# Sequence variants of a nanobody against a KTSC domain-containing protein

The target is a KTSC domain-containing protein from Acetobacteraceae.

Target sequence: MPTFPNSKAIASADYDPTTRRLVIQFRDGWKHYTYYNVPASVYQGLLQAPSAGRYVDTQIKPYYSVG

Starting nanobody, numbered sequentially along the chain: EVQVVESGGGLVQPGGSLRLSCAASGFTSSYRILAMAWYRQAPGNQHERVAIIIADGGTDYRDSVKGRFTISRDNAKNTGYLQMNSLKSEDTAVYYCATKLIDRGRGFRPRDYWGQGTQVTVSS

Predicted starting complex, target first:
């Protein structure tokens, strides 16, 4: 499970390519979000992003449903 | 069925210490614990979160317990702990462990599991 030590918003991301679900855990407590139908390329983009929090806000939240 | 069980509660004098344990079990396949937290409730009060530890080891505490309580976890045993030092009468409550986890055999979706609670009583 990748972690994001340089992000103040995102603590970790966990991705399952079989279900295409992406679980993102936030640092501000109990919160997490599950994003559905996320392509592996979008997950890889998150891992490479200069700002994981901005990537989630601009490349994930607008395009993928939460459950 | 995943279960969460607390232990370590009891009666202690003011200034004393207790260590609470929270054990998670009953997984169907590979799993990942995203967070463990301790909540407490005294009679007539709402539940309040006392401490949380998240998957990367980050922690947070209620202001009234900072410096006295320490949350930790042992990933090999799927067990979390709350070390409670310098206990005060105001800490008297039922303490509940909550665990957020993914059991990969259950569709790769985080779920919350709560224990039954353990009584902590601080009394002279």
């Amino acid at each position: 499970m990748p972690t994001f030590p340089n992000s103040k918003a995102i603590a970790s991301a966990d991705y399952d390519p079989t279900t295409r679900r992406l679980v993102i855990q936030f640092r501000d407590g109990w919160k997490h979000y599950t994003y559905y139908n996320v392509p592996a390329s979008v997950y890889q983009g998150l891992l490479q992003a200069p700002s994981a929090g901005r990537y989630v806000d601009t490349q994930i939240k607008p395009y993928y449903s939460v459950g | 069925e995943v279960q969460v069980v607390e232990s370590g509660g009891g009666l202690v004098q003011p200034g004393g210490s207790l260590r609470l344990s929270c054990a998670a079990s009953g997984f169907t396949s590979s799993y990942r614990i995203l967070a463990m937290a301790w909540y407490r409730q005294a009679p007539g009060n709402q539940h309040e979160r006392v401490a949380i530890i998240i998957a990367d080891g980050g922690t947070d505490y209620r202001d009234s317990v900072k410096g006295r309580f320490t949350i930790s976890r042992d990933n090999a045993k799927n067990t979390g702990y709350l070390q409670m030092n310098s206990l005060k009468s105001e800490d008297t409550a039922v303490y509940y462990c909550a665990t957020k986890l993914i059991d990969r055999g259950r569709g790769f979706r985080p779920r919350d599991y709560w224990g039954q609670g353990t009584q902590v009583t601080v009394s002279s």

All structures and outcomes here come from computational prediction and are not measurements.

## 1. R32L and K100R

In the binder's CDR1, R32 lies against target M1 and forms a salt bridge with target D14. In CDR3, K100 contacts target W30 and hydrogen-bonds to target H32. R32L with K100R is a probable impairment of predicted binding, so the starting design remains the parent sequence.

The mutant cannot be placed reliably on the target. Losing a charge pair or crowding the aromatic rings with arginine could each be responsible.

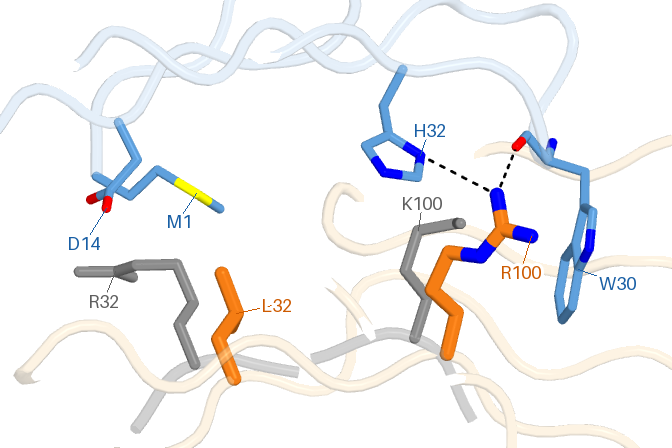
R32L and K100R, with old side chains in gray, new ones in orange, and target M1, D14, W30 and H32 in blue. Throughout, dashed lines are the polar contacts of just the one model drawn; only those that persist from model to model count as bonds in the text.

## 2. R32H and P110V

Binder R32, the partner of target M1 and D14, now becomes histidine, while P110 in CDR3, which rests on target V23 and H32, becomes valine. Predicted affinity improves, and both mutations enter the parent sequence.

The histidine keeps target M1 and hydrogen-bonds to D14, suggesting that this salt bridge is dispensable. Valine covers the same residues as proline, and target M1 gains binder L34 as a contact while losing A55. These shifts do not clearly explain the gain.

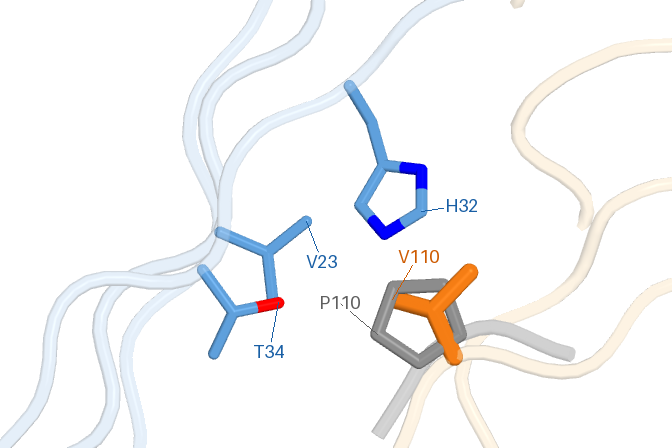
P110V beside target V23, H32 and T34.

## 3. I54T and A55Q

Both of these CDR2 residues meet target Q25, I54 through packing and A55 through a backbone hydrogen bond. For I54T with A55Q, the computed binding verdict is unfavorable, and neither is kept.

T54 contacts target A11 instead, while Q55 reaches target M1 and hydrogen-bonds to S12. Binder L34 also loses its backbone bond to target Q25. The new contacts probably fail to repay this withdrawal from the strand bearing Q25.

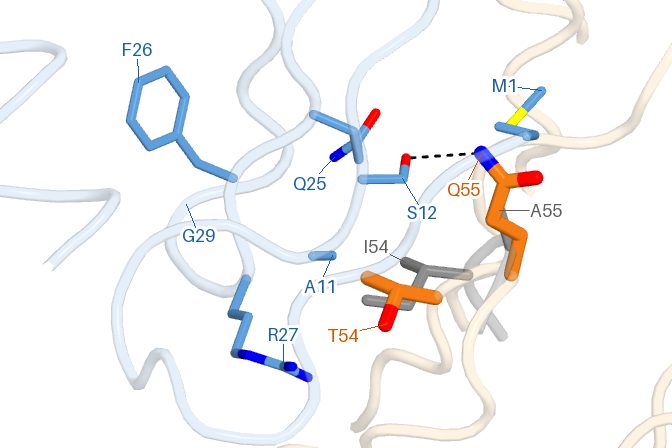
I54T and A55Q near target M1, A11, S12 and Q25.

## 4. L34F and V110T

L34 in CDR1 touches target M1 and makes a backbone hydrogen bond to target Q25, while binder V110 covers target V23 and H32. In the modelled complex, L34F with V110T is an affinity-reducing change, and the parent sequence stands.

F34 keeps the backbone bond but packs against target Q25 and H32 in place of M1. T110 retains valine's partners and adds a hydrogen bond to target H32. The cost may lie in leaving M1 or in placing a hydroxyl beside the nonpolar V23.

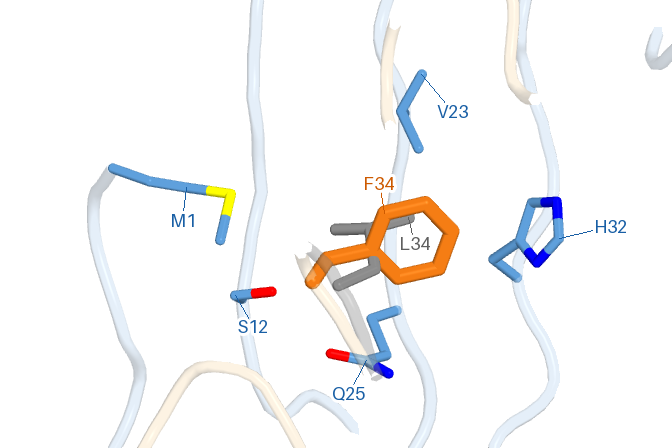
L34F among target M1, V23, Q25 and H32.

## 5. I52V and K100F

I52 in CDR2 and K100 in CDR3 both lean on target W30, and the lysine also hydrogen-bonds to target H32. I52V with K100F is a probable wash for predicted binding and is not carried forward.

V52 still reaches target W30, but F100 only grazes target H32. Binder A35, A37 and A98 lose W30, whereas binder I54 gains it and L34 gains target V23 and H32. This repacking may offset the losses, so the lysine's hydrogen bond appears replaceable.

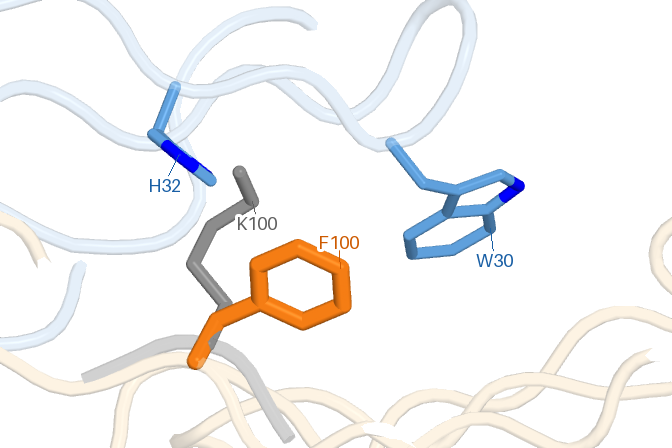
K100F beside target W30 and H32.

## 6. I54F and F108W

Binder I54 touches target Q25, and F108 in CDR3 lies across target D14, Y15, D16, R21 and V23. With I54F and F108W, modelled affinity improves, and this mutant becomes the parent sequence.

F54 spans target A11, Q25 and R27. W108 gives up target R21 and V23 but stays on D14, Y15 and D16, adding a hydrogen bond to D14. Target Q25 trades backbone bonds from binder L34 and A55 for packing with L34 and K100. The broader ring at 54 and the indole donor at 108 may both help, though their effects cannot be separated.

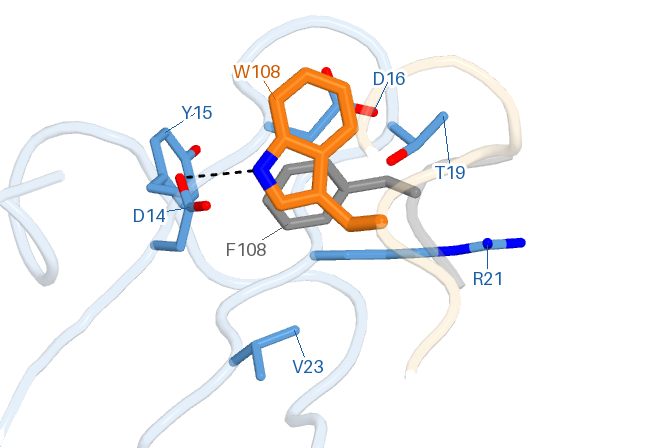
F108W near target D14, Y15, D16, R21 and V23.

## 7. L34N and F54L

Binder L34 now packs against target M1 and Q25, and binder F54 against target A11, Q25 and R27. The predicted binding verdict on L34N with F54L is strongly unfavorable, and both are dropped.

L54 reaches the same residues as the ring did. N34 hydrogen-bonds to target Q25 but loses leucine's packing, and binder I102 parts from target V23. Reduced nonpolar coverage is a plausible cause, since an amide must shed water before its hydrogen bonds can contribute.

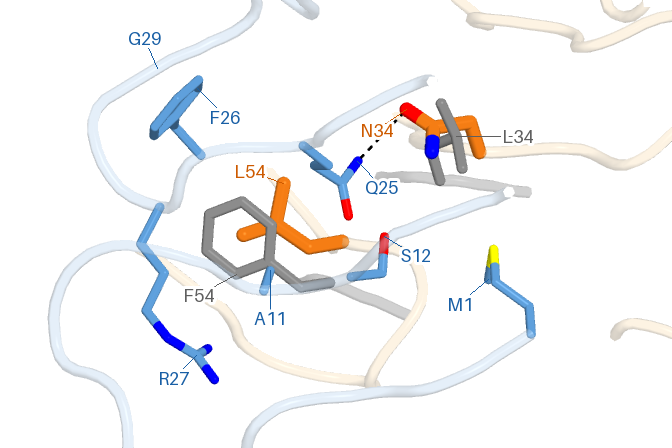
L34N and F54L around target M1, A11, Q25 and R27.

## 8. A37Y and D56P

A37 in CDR1 sits against target W30, while D56 in CDR2 touches target T3 and forms a salt bridge with target R27. A37Y with D56P is computed to be a strongly affinity-reducing change, leaving the parent sequence as it is.

P56 contacts target T3 and A11 but cannot pair with R27. Y37 and binder framework residue R49 meet target W30, which loses binder A35 and A98. Tyrosine may push the tryptophan from its seat among small side chains, compounding the lost charge pair.

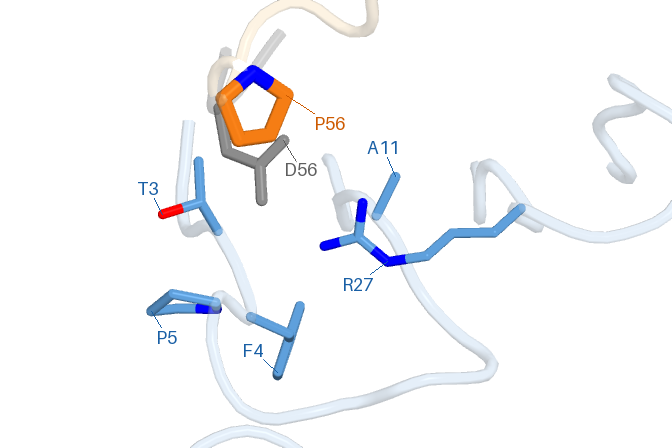
D56P near target T3, A11 and R27.

## 9. W108N and V110H

Binder W108 covers target D14, Y15 and D16, and binder V110 covers target V23 and H32. W108N with V110H probably causes a large impairment of predicted binding and is set aside.

No dependable bound arrangement emerges. Asparagine offers much less surface than tryptophan, and histidine brings bulk and polarity toward target V23, so either could loosen CDR3's hold.

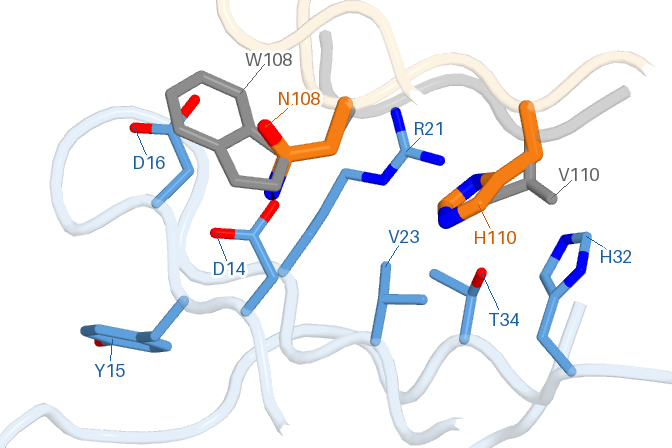
W108N and V110H with target D14, Y15, D16, V23 and H32.

## 10. A98V and W108R

A98 in CDR3 touches target W30, while binder W108 lies along the target's D14 to D16 stretch and hydrogen-bonds to D14. With A98V and W108R, expected affinity is roughly maintained, and the parent sequence is retained.

V98 stays on target W30. R108 forms salt bridges with target D14 and D16 and hydrogen-bonds to the backbone of Y15. Charge pairing seems able to stand in for aromatic packing on this acidic strand.

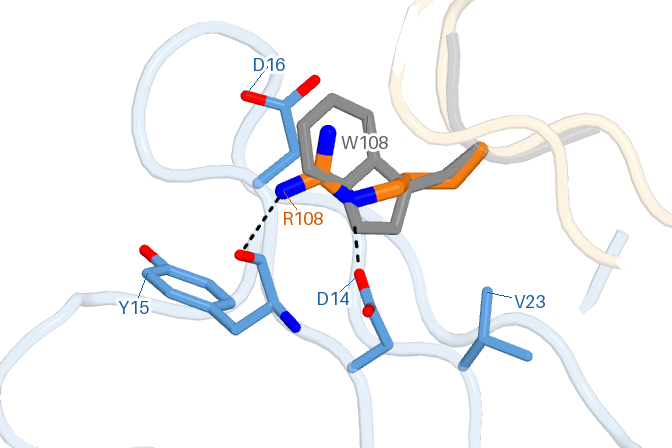
W108R alongside target D14, Y15 and D16.

## 11. A37R and D56F

Binder A37 adjoins target W30, and binder D56 touches target T3 while pairing with R27. For A37R with D56F, the modelled binding verdict is strongly unfavorable, and neither is adopted.

The complex is too uncertain for contacts to be assigned. As in mutant 8, a large residue is placed next to target W30 while the acid facing R27 is removed, so the same two liabilities may apply.

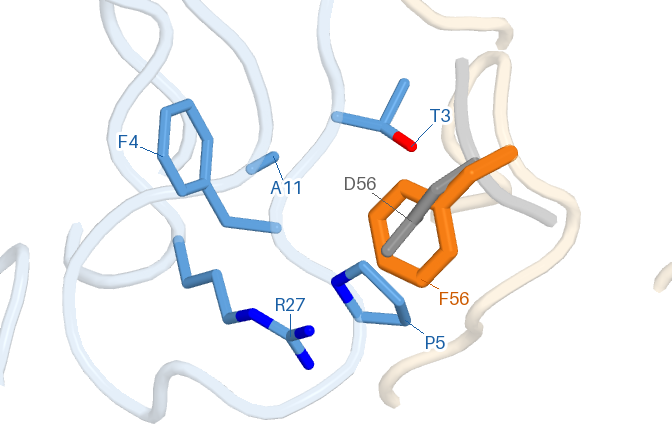
D56F near target T3, P5, A11 and R27.

## 12. R104N and V110N

R104 in CDR3 forms a salt bridge with target D14, and binder V110 rests on target V23 and H32. R104N with V110N is predicted to reduce affinity sharply, so the parent sequence is unchanged.

The prediction yields no trustworthy placement. Asparagine at 104 is shorter and uncharged, while at 110 it turns a nonpolar contact polar, and both could plausibly contribute.

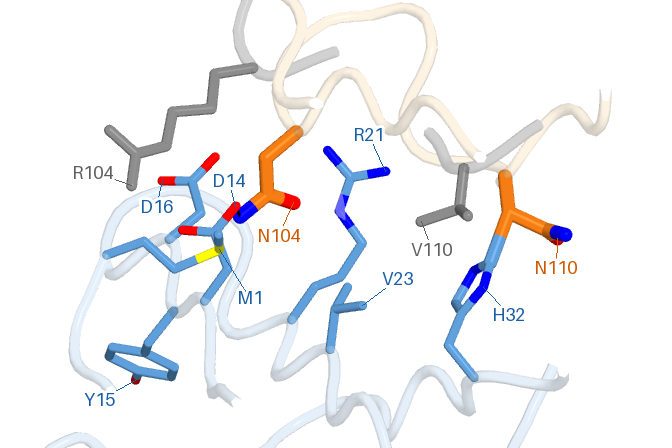
R104N and V110N with target D14, V23 and H32.

## 13. H32R and L34M

In CDR1, binder H32 now only brushes target M1, while binder L34 contacts target M1 and Q25. H32R with L34M is a probable improvement in computed binding, and both pass into the parent sequence.

The restored R32 packs against target M1, without the salt bridge to D14 seen in the starting design. M34 keeps leucine's partners and adds target V23. Its longer, flexible chain may follow this surface more closely, although the arginine could equally account for the gain.

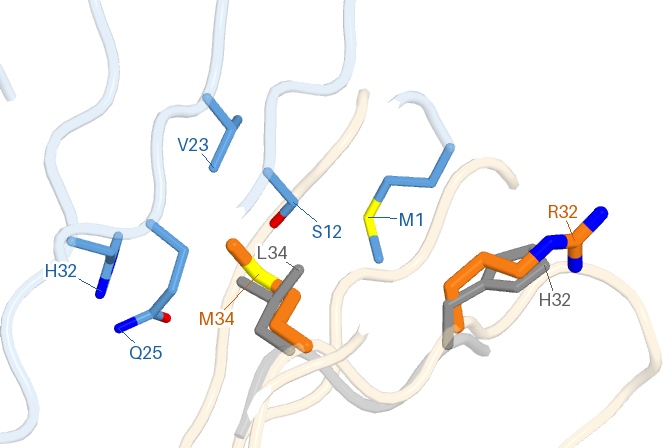
Binder H32R and L34M beside target M1, V23 and Q25.

## 14. A55V and V110Q

Binder A55 makes only glancing contact with target M1 and T3, whereas binder V110 sits on target V23 and H32. With A55V and V110Q, predicted affinity worsens greatly, and the mutant is discarded.

Its bound position is unresolved. Valine could crowd CDR2, but suspicion falls on glutamine because the mutants carrying threonine, histidine or asparagine at 110 also fare poorly, each alongside another mutation.

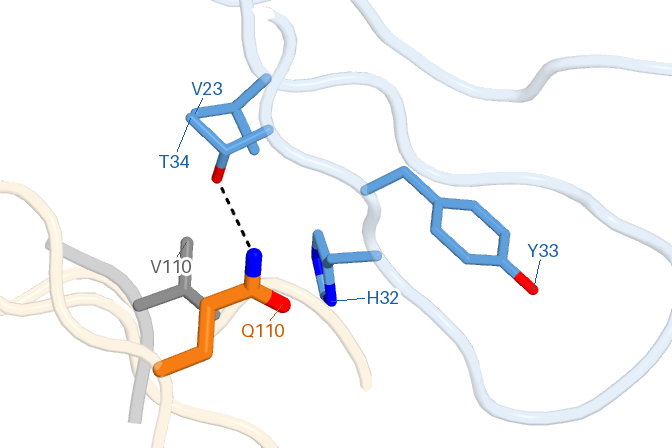
V110Q next to target V23, H32, Y33 and T34.

## 15. T99R and V110P

T99 in CDR3 scarcely reaches target W30, and binder V110 contacts target V23 and H32. The computed binding verdict on T99R with V110P is neutral, and the parent sequence stays in place.

R99 remains peripheral and P110 keeps valine's partners, though binder K100 loses target Q25. Proline and valine both appear to suit this site, which cautions against crediting valine alone for mutant 2.

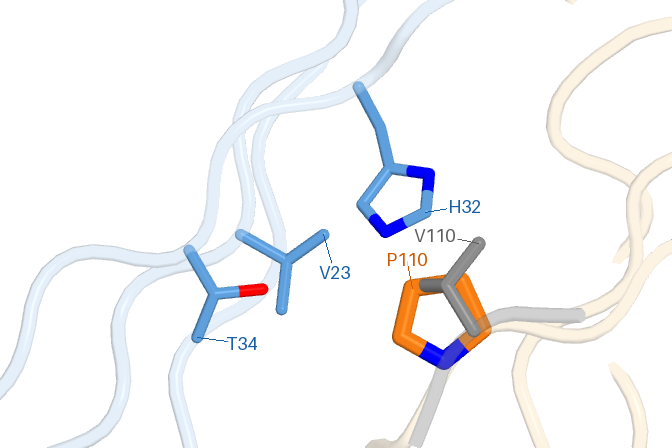
V110P beside target V23, H32 and T34.

## 16. D56F and R104H

Binder D56 touches target T3 and forms a salt bridge with target R27, while binder R104 forms another with target D14. In the modelled complex, D56F with R104H is an affinity-reducing change and is not kept.

F56 spreads over target T3, P5, A11 and R27, and H104 packs against and hydrogen-bonds to target D14. Binder R32 loses target M1. The added packing apparently cannot make up for removing both charge pairs.

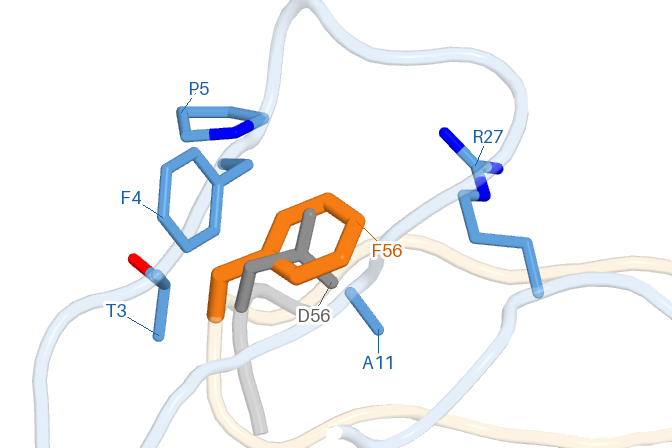
D56F among target T3, P5, A11 and R27.

## The best design and what the predictions favor

Mutant 13 is the best design overall, differing from the start by L34M, I54F, F108W and P110V. It is predicted to bind far better than the start, with moderate confidence in the modelled interface.

Final sequence: EVQVVESGGGLVQPGGSLRLSCAASGFTSSYRIMAMAWYRQAPGNQHERVAIIFADGGTDYRDSVKGRFTISRDNAKNTGYLQMNSLKSEDTAVYYCATKLIDRGRGWRVRDYWGQGTQVTVSS

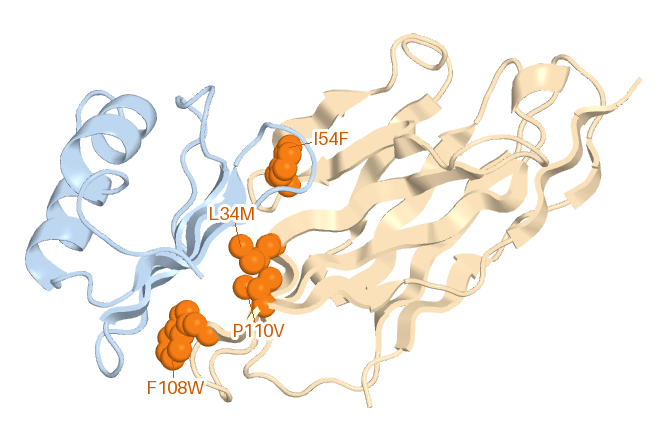
The final complex, with the target in pale blue, the binder in pale orange and side chains that differ from the start as orange spheres.

Because the mutations come in pairs, preferences at single positions are inferences. Across the target's strands, the predictions favor fitted nonpolar side chains: methionine at binder position 34 against target M1, V23 and Q25, phenylalanine at 54 against target A11, Q25 and R27, and compact valine or proline at 110 against target V23 and H32.

They also favor complementary charges, with binder D56 facing target R27 and binder R104 facing target D14. Binder position 108 suits a large hydrogen-bond donor, either tryptophan or arginine, along target D14 to D16. Arginine or histidine is accepted at binder position 32, near target M1. Target W30 sits among binder A35, A37, I52, A98, K100 and D112, where position 37 seems best left small, while 52, 98 and 100 tolerate some change.

The predictions disfavor bulk at binder position 37, polar residues at 110, short polar residues at 34, 54 and 108, and loss of the charges at 56 and 104. An added hydrogen bond or a wider contact is no assurance of better predicted binding when it costs nonpolar packing or a salt bridge.